# Side-chain replacements in a nanobody against a periplasmic heavy metal sensor

The target was a periplasmic heavy metal sensor from an Acidobacteriota bacterium, or possibly one domain of it: MPAPRKGAPVLRPNRASQPADDFAGLKFTNDQKAEIDQIHQDMKSRMDAVAKDEKLTSEQRDAMLDGYRRMERNQVFKLLTPEQQREVRARIRAQRVAKQEAQKKLSPPR

The starting binder was a 114-residue nanobody: QVQLVETGGGLVQPGGSLRLSCTASGFTFAIDFATWYRQAPGKQRELVAVINSGGGRTNYTDSVRGRFTISRDNTKNMVYLQMNSLKPEDTAVYYCNVDDAISWGQGTQVTVSS

Here is the predicted structure of the unmutated complex.
């Protein structure tokens, strides 16, 4: 039975480079694709080592994997053109606005 | 847009301590996830410490576990790295990152030298 997750980690259940991530739908050049593939391979190697490390507790493992996923995201973001970066920032801003709108519906009083 | 400013670095002797601070400004919600990274000259960036608010989870790279402590203060939008028992191999520029992982600050230089 899975333990209930308080405030379930909605940030990036990133199992693979799925199109549903922050970069989904962007048109990459061939040079960008090659560099992104290298970043993914490097991060996969680091994350696999963490996943196999039996000395880590489950919590320690999850925290380190989250750290590597964020490092991966940042390295990919730095490869983007200014136009692509503006689009990614706009997506992140829209996600924040949507969260704020949902939160306002839960707190109606003045 | 979120801006990050790392402070608290400096020159310290081996065995010394420093406390790094990361100020996140701009429009942000409470900090849910924060990391510290470091990069020494000629080396790849290294993950140092992680804190995740969803479960109160922390972790550290092996070389700093037991010596460094990551923490946060969401009332001030601050993230900290307490660094004790410093060694020459801790010499690096330290960077923080919070929540969306898009931007990095200029970092703060830590130099451990006798």
């Amino acid at each position: 039975m899975p333990a209930p997750r308080k405030g379930a980690p909605v940030l990036r259940p990133n199992r693979a480079s799925q199109p549903a991530d922050d970069f989904a739908g962007l048109k990459f050049t061939n040079d960008q694709k090659a560099e992104i593939d290298q970043i993914h391979q490097d991060m996969k190697s680091r994350m696999d080592a963490v996943a196999k490390d039996e000395k880590l507790t489950s919590e320690q493992r999850d925290a380190m994997l989250d750290g590597y996923r964020r490092m991966e995201r940042n390295q990919v973001f730095k490869l983007l053109t200014p136009e692509q970066q503006r689009e990614v920032r706009a997506r992140i801003r829209a996600q924040r606005v949507a969260k704020q709108e949902a939160q306002k519906k839960l707190s109606p009083p003045r | 847009q979120v801006q990050l400013v790392e402070t608290g670095g400096g020159l310290v002797q081996p065995g010394g301590s420093l406390r790094l601070s990361c100020t996140a400004s701009g429009f942000t919600f409470a900090i849910d996830f924060a990391t510290w990274y470091r990069q020494a000259p000629g080396k790849q960036r290294e993950l140092v410490a992680v804190i995740n608010s969803g479960g109160g989870r922390t972790n550290y790279t092996d070389s700093v576990r037991g010596r460094f402590t990551i923490s946060r203060d969401n009332t001030k939008n601050m993230v900290y790295l307490q660094m004790n028992s410093l060694k020459p191999e801790d010499t690096a520029v330290y960077y923080c990152n919070v929540d969306d992982a898009i931007s990095w600050g200029q970092g703060t230089q830590v130099t451990v030298s006798s």

The site was largely helical. The binder's CDR2 and framework residue Leu47 lay along target residues Glu59 to Tyr68, while CDR1 reached target Asp66, Gly67, Arg70 and Arg96. In CDR3, Ile102 rested against target Arg73, Phe77 and Ile92. Numbering is sequential along each chain, without an antibody scheme.

All structures and binding effects here were computed, and none was measured. Each design was built from, and compared with, the best so far, called the parent.

## The CDR3 tip and the middle of the site

The first design combined D100E and I102G, with a strongly unfavorable predicted effect on binding. No reliable pose emerged. Binder Asp100 had only grazed target Arg70, Arg73 and Ile92, whereas Ile102 had packed against the target. Glycine removed that nonpolar side chain, a plausible cause, although the replacements were not separated.

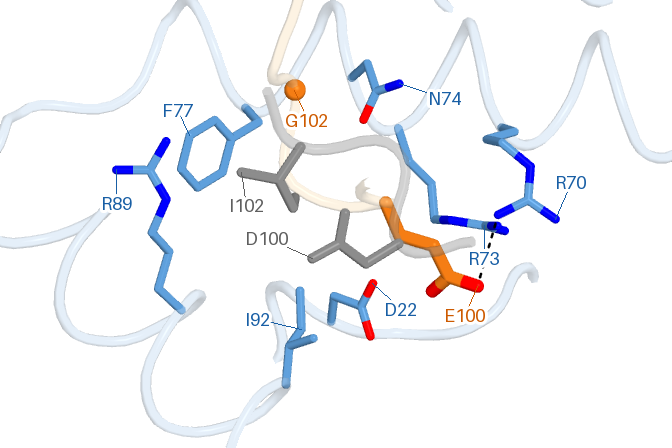
I102G and D100E near target Arg73, Phe77 and Ile92, with old side chains in gray, new ones in orange and target residues in blue. Here and below, any dashes link polar atoms that lie close in one sampled model; the description keeps to bonds found in a majority of the models.

Relative to the parent, V50L with D100Q made a much poorer predicted binder, again without a dependable pose. Val50 in CDR2 had touched target Ala63. Leucine may have crowded that spot, or the charge lost at binder position 100 may have mattered.

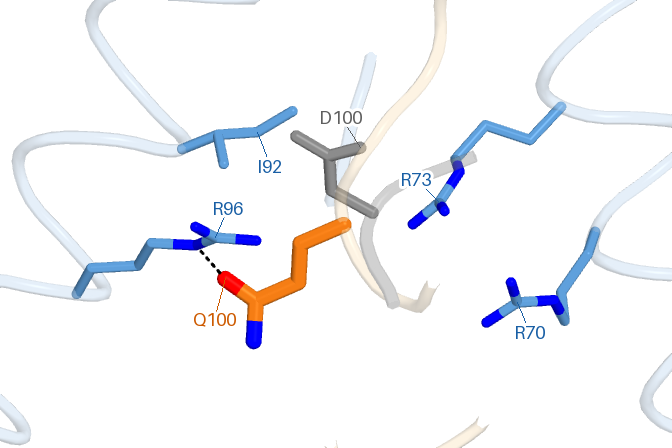
D100Q beside target Arg70, Arg73, Ile92 and Arg96.

For F33L with A101G, essentially no effect on affinity was expected. In CDR1, Leu33 kept the phenylalanine's contacts with target Asp66 and Arg70, lost Gly67, and hydrogen-bonded to Arg70 through its backbone. Binder Gly101 formed backbone hydrogen bonds to target Asn74, which alanine had merely brushed. These additions brought no net benefit, and the parent stayed.

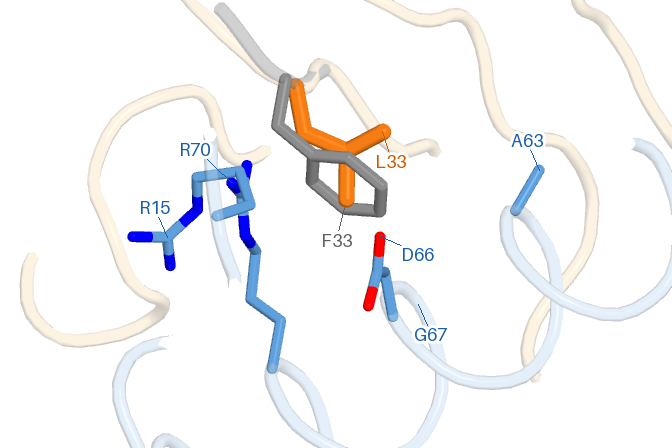
F33L beside target Asp66, Gly67 and Arg70.

## The CDR1 and CDR2 surface

The design with F33W and N52F was predicted to outbind the parent, and replaced it. Binder Trp33 still lay against target Asp66 and Arg70. In CDR2, Asn52 had hardly reached target Asp66, but Phe52 covered Glu59 and Ala63, and framework Trp104 gained target Met71. A ring covering the small alanine suggested added burial, though tryptophan may also have contributed.

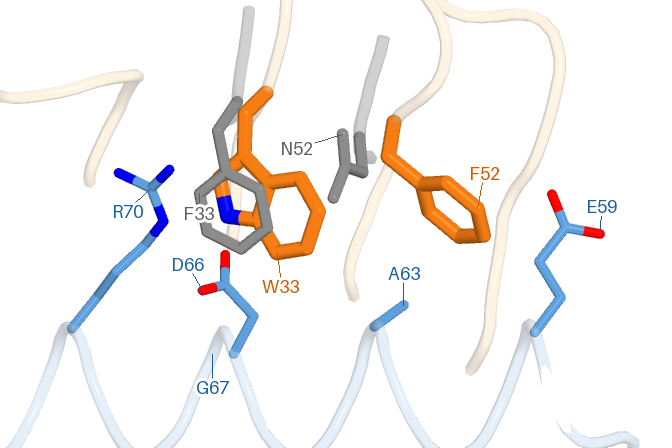
F33W and N52F along target Glu59, Ala63, Asp66 and Arg70.

Next came W33N with I102V, whose computed effect on binding was severely unfavorable. Both shrank side chains that had touched the target, at Asp66 and Arg70 and at Arg73, Phe77 and Ile92 respectively. No trustworthy pose remained to show what had gone wrong.

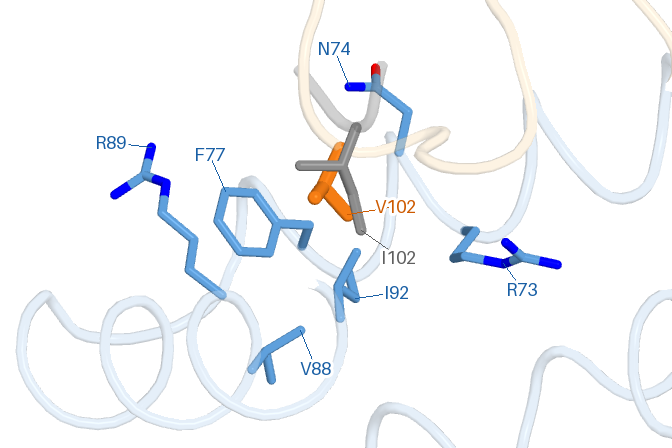
I102V beside target Arg73, Phe77 and Ile92.

Together, F29G, S53G and I102V made a better predicted binder, and all were carried forward. Val102 preserved isoleucine's contacts with target Arg73, Phe77 and Ile92. Binder Phe29 had by now only skimmed target Gln100, and neither Ser53 nor the new glycines held a steady contact. Binder Ser103 gained a hydrogen bond to target Arg89, and Trp104 reached target Gln75. The glycines may have let the loops settle differently, but no replacement could be credited alone.

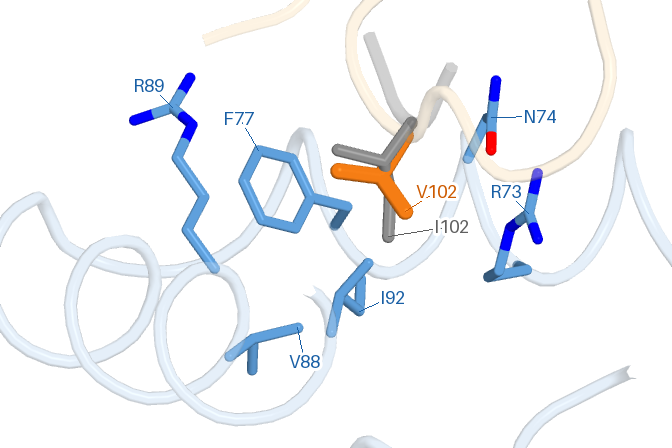
I102V among target Arg73, Phe77, Arg89 and Ile92.

The expected effect of W33N with R57V on affinity was beneficial, and this design became the parent. Binder Asn33 kept target Arg70 but released Gly67. In CDR2, Val57 gave up arginine's salt bridge to target Glu59 and packed against Glu59 and Gln60. Binder Phe52 shifted from target Glu59 toward Asp62 and Asp66, and binder Asp62 no longer approached the like-charged target Asp53. Closer CDR2 packing may have outweighed the lost salt bridge. Asn33 and Val102, previously unfavorable together, were now both present, so their effect evidently depended on the surrounding residues.

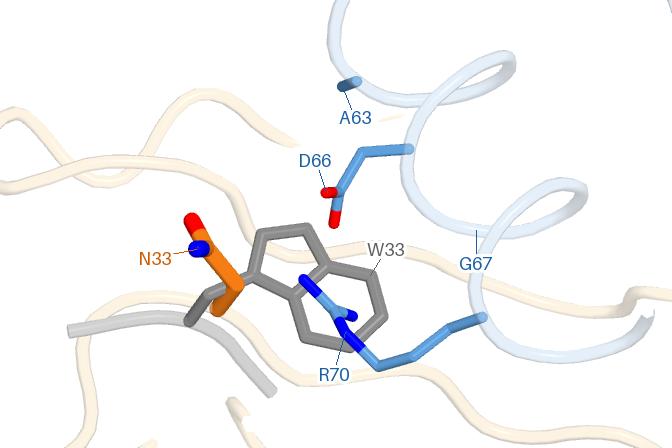
W33N near target Asp66, Gly67 and Arg70.

## CDR2 and CDR3 along the helices

With N59F and A101D, the binder was predicted to fall far short of the parent, and it adopted another pose. Binder Asn59 had lain against target Gln60 and Met64, whereas phenylalanine sat on Gly67, Tyr68 and Met71. Binder Ala101 had made backbone hydrogen bonds to target Arg73 and Asn74, but aspartate bonded to Arg96 and Gln100. The new contacts apparently did not make up for the old arrangement.

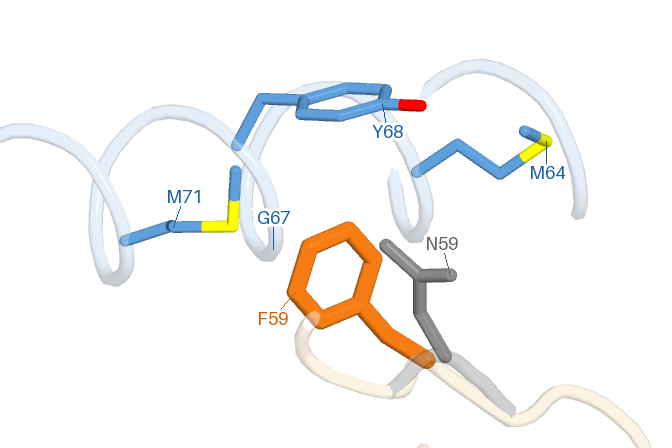
N59F near target Met64, Gly67, Tyr68 and Met71, with the old binder overlaid on the new pose.

V50Q with D100S had an unfavorable predicted effect on binding and also moved the binder. Val50 had packed against target Ala63 and Met64, a nonpolar patch ill suited to an amide, and glutamine instead hydrogen-bonded to target Tyr68. Binder Asp100, which in this parent touched target Ile92 and formed a salt bridge with Arg96, became a serine with no lasting contact.

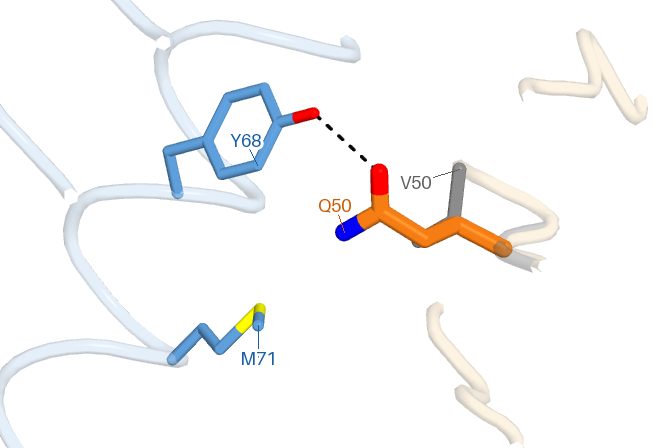
V50Q near target Tyr68 and Met71, with the old binder overlaid on the new pose.

F52Y and V102Q yielded a poorer modelled binder than the parent. Binder Tyr52 matched phenylalanine's contacts with target Asp62, Ala63 and Asp66, but Gln102 lost target Arg73 and Phe77, keeping only Ile92. Binder Asp100 and Trp104 also lost packing. This pointed toward the polar glutamine, without clearing tyrosine.

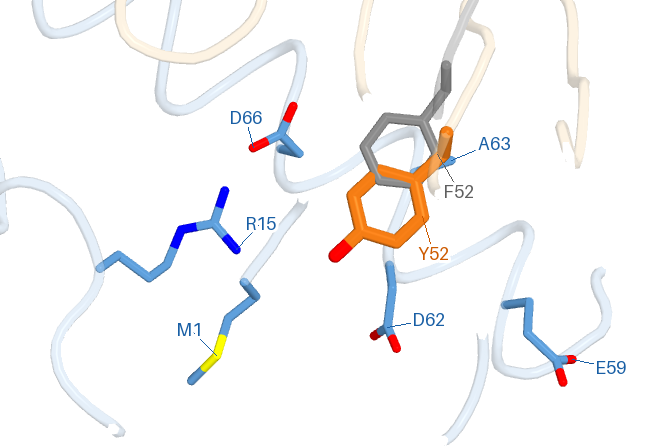
F52Y beside target Asp62, Ala63 and Asp66.

For T35L, F52Y and V57H, the computed effect on affinity was detrimental. In CDR1, Leu35 touched target Gly67 and Arg70 but could not supply threonine's hydrogen bond to Arg70. Binder Tyr52 moved from target Asp62 and Asp66 toward Glu59, His57 traded valine's packing for a hydrogen bond to Glu59, and Val50 lost target Met64. Hydrogen bonds gained elsewhere, to target Gln60 and Gln75, seemingly did not compensate.

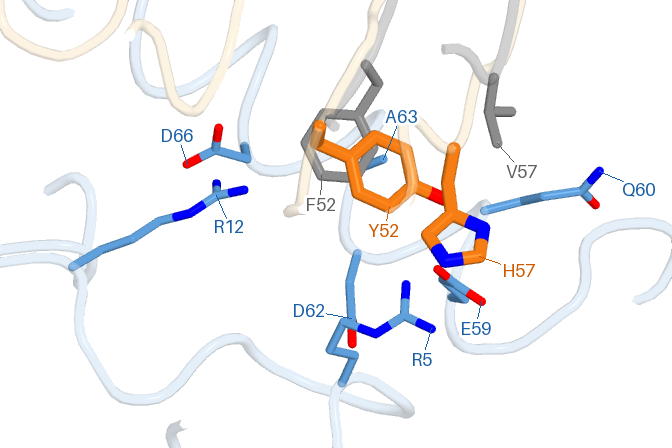
F52Y and V57H near target Glu59, Gln60, Asp62, Ala63 and Asp66.

## The charged margins and neighboring packing

The binder with N33R and T58N was predicted roughly to match the parent, which was retained. Arg33 exchanged asparagine's packing on target Arg70 for a salt bridge with Asp66, while binder Phe52 lost target Asp62. Binder position 58 only grazed target Gln60 with either side chain. The salt bridge may simply have offset the lost packing.

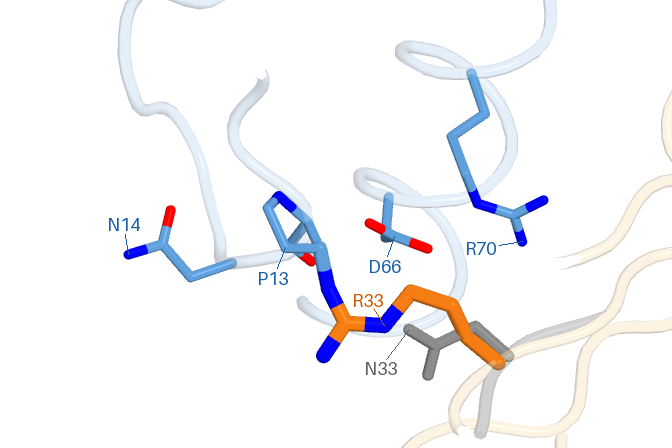
N33R near target Asp66 and Arg70.

V50G with D100E was computed to affect binding unfavorably, and the pose changed. Binder Gly50 had no side chain to lay against target Ala63 and Met64. Glu100 conserved the charge but left target Ile92 and Arg96 for Ala8. Either aspartate's shorter reach mattered, or losing valine displaced the binder.

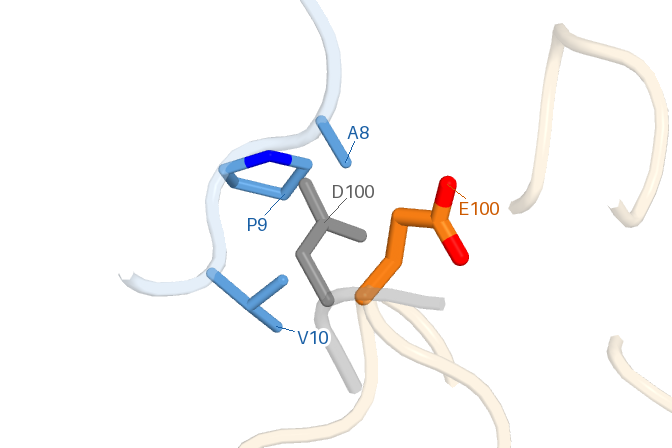
D100E near target Ala8, Pro9 and Val10, with the old binder overlaid on the new pose.

Compared with the parent, T58S and D100Q made a weaker predicted binder in a different pose. Neither new residue held a consistent contact. Since binder Thr58 had scarcely touched target Gln60, losing the salt bridge between Asp100 and target Arg96 was the likelier cause.

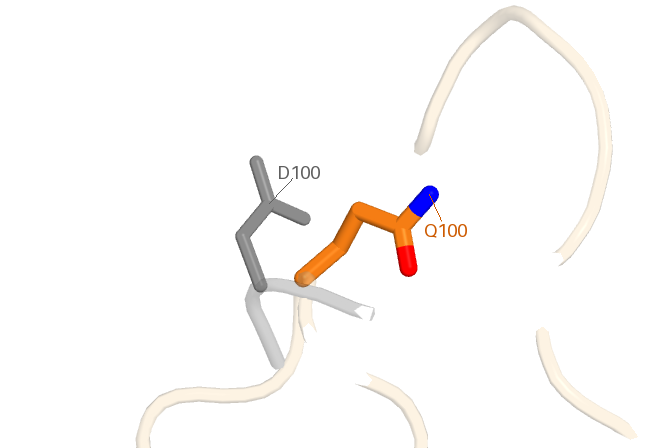
D100Q with the old binder overlaid on the new pose and no target residue near enough to draw.

The expected effect of A34L with F52A on affinity was detrimental. Binder position 34 only brushed target Arg70 before and after. Ala52, however, abandoned target Asp62 and Asp66 and hardly reached Ala63, while CDR3 lost packing on target Arg73 and Ile92. This supported a role for the ring at position 52.

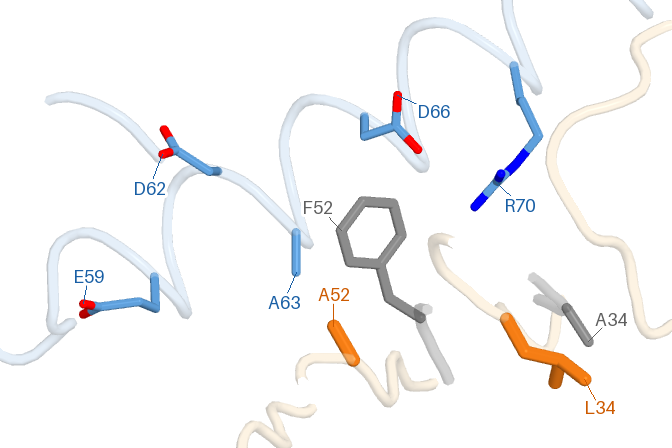
F52A and A34L near target Asp62, Ala63, Asp66 and Arg70.

The design with N33Q, F52Y and V102F was predicted to underperform the parent by a wide margin. Binder Gln33 added hydrogen bonds to target Asn14 and Arg70, and Phe102 kept valine's partners while reaching target Val88 and Arg89. Yet binder Tyr52 retained only target Ala63, Tyr37 lost its hydrogen bond to the backbone of target Gly67, and Asp100 and Trp104 lost packing. The larger side chains may have disturbed the overall fit.

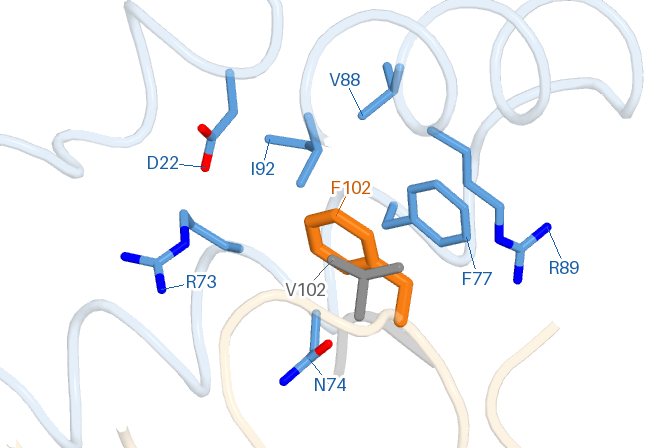
V102F among target Arg73, Phe77, Val88 and Ile92.

F52M with N59D had a strongly unfavorable predicted effect on binding. In an altered pose, binder Met52 left phenylalanine's site for target Met64, Gly67 and Tyr68. Binder Asp59 kept target Met64, lost Gln60 and hydrogen-bonded to Tyr68. A flexible methionine may have substituted poorly for a ring, or the added charge may have been unwelcome near the acidic part of the target.

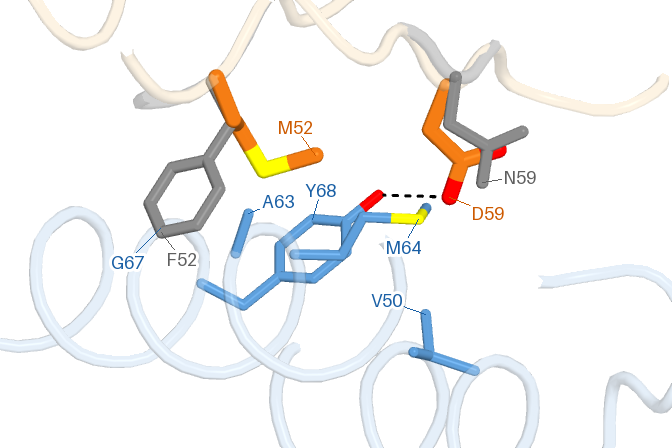
F52M and N59D near target Met64, Gly67 and Tyr68, with the old binder overlaid on the new pose.

## The interface as a whole

The best design carried F29G, F33N, N52F, S53G, R57V and I102V. It was predicted to bind far better than the starting nanobody, with a confidently modelled interface.

Its sequence was: QVQLVETGGGLVQPGGSLRLSCTASGFTGAIDNATWYRQAPGKQRELVAVIFGGGGVTNYTDSVRGRFTISRDNTKNMVYLQMNSLKPEDTAVYYCNVDDAVSWGQGTQVTVSS

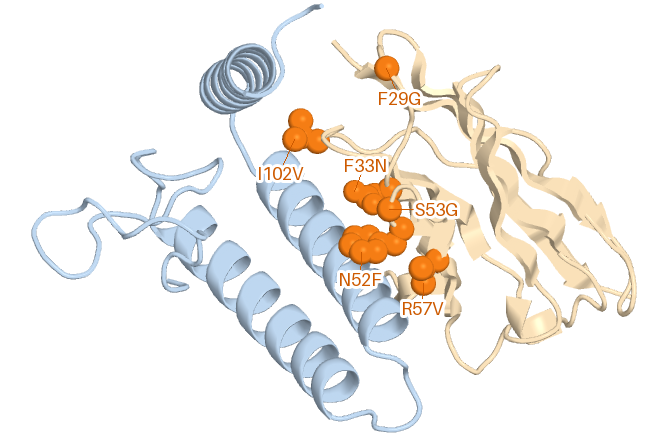
The final complex, with the target in pale blue, the binder in pale orange and side chains that differ from the start as orange spheres.

Because replacements always came in groups, the preferences at single positions remained inferences. In CDR2, the predictions favored phenylalanine at 52 over target Asp62, Ala63 and Asp66, compact valines at 50 and 57, and neutral Asn59 against target Gln60 and Met64. In CDR3, they favored Asp100 paired with target Arg96, and a modest branched hydrocarbon at 102 against target Arg73, Phe77 and Ile92. Binder Thr35, Tyr37, Leu47 and Trp104 supported the middle of the interface, along with CDR3 backbone hydrogen bonds to target Arg70, Arg73 and Asn74. Binder position 33 accepted varied side chains, depending on context.

The predictions argued against replacing the binder's Val50, Phe52, Asn59 or Asp100, and against glycine, glutamine or phenylalanine at 102. They gave no reason to pursue extra hydrogen bonds or salt bridges at the expense of established packing.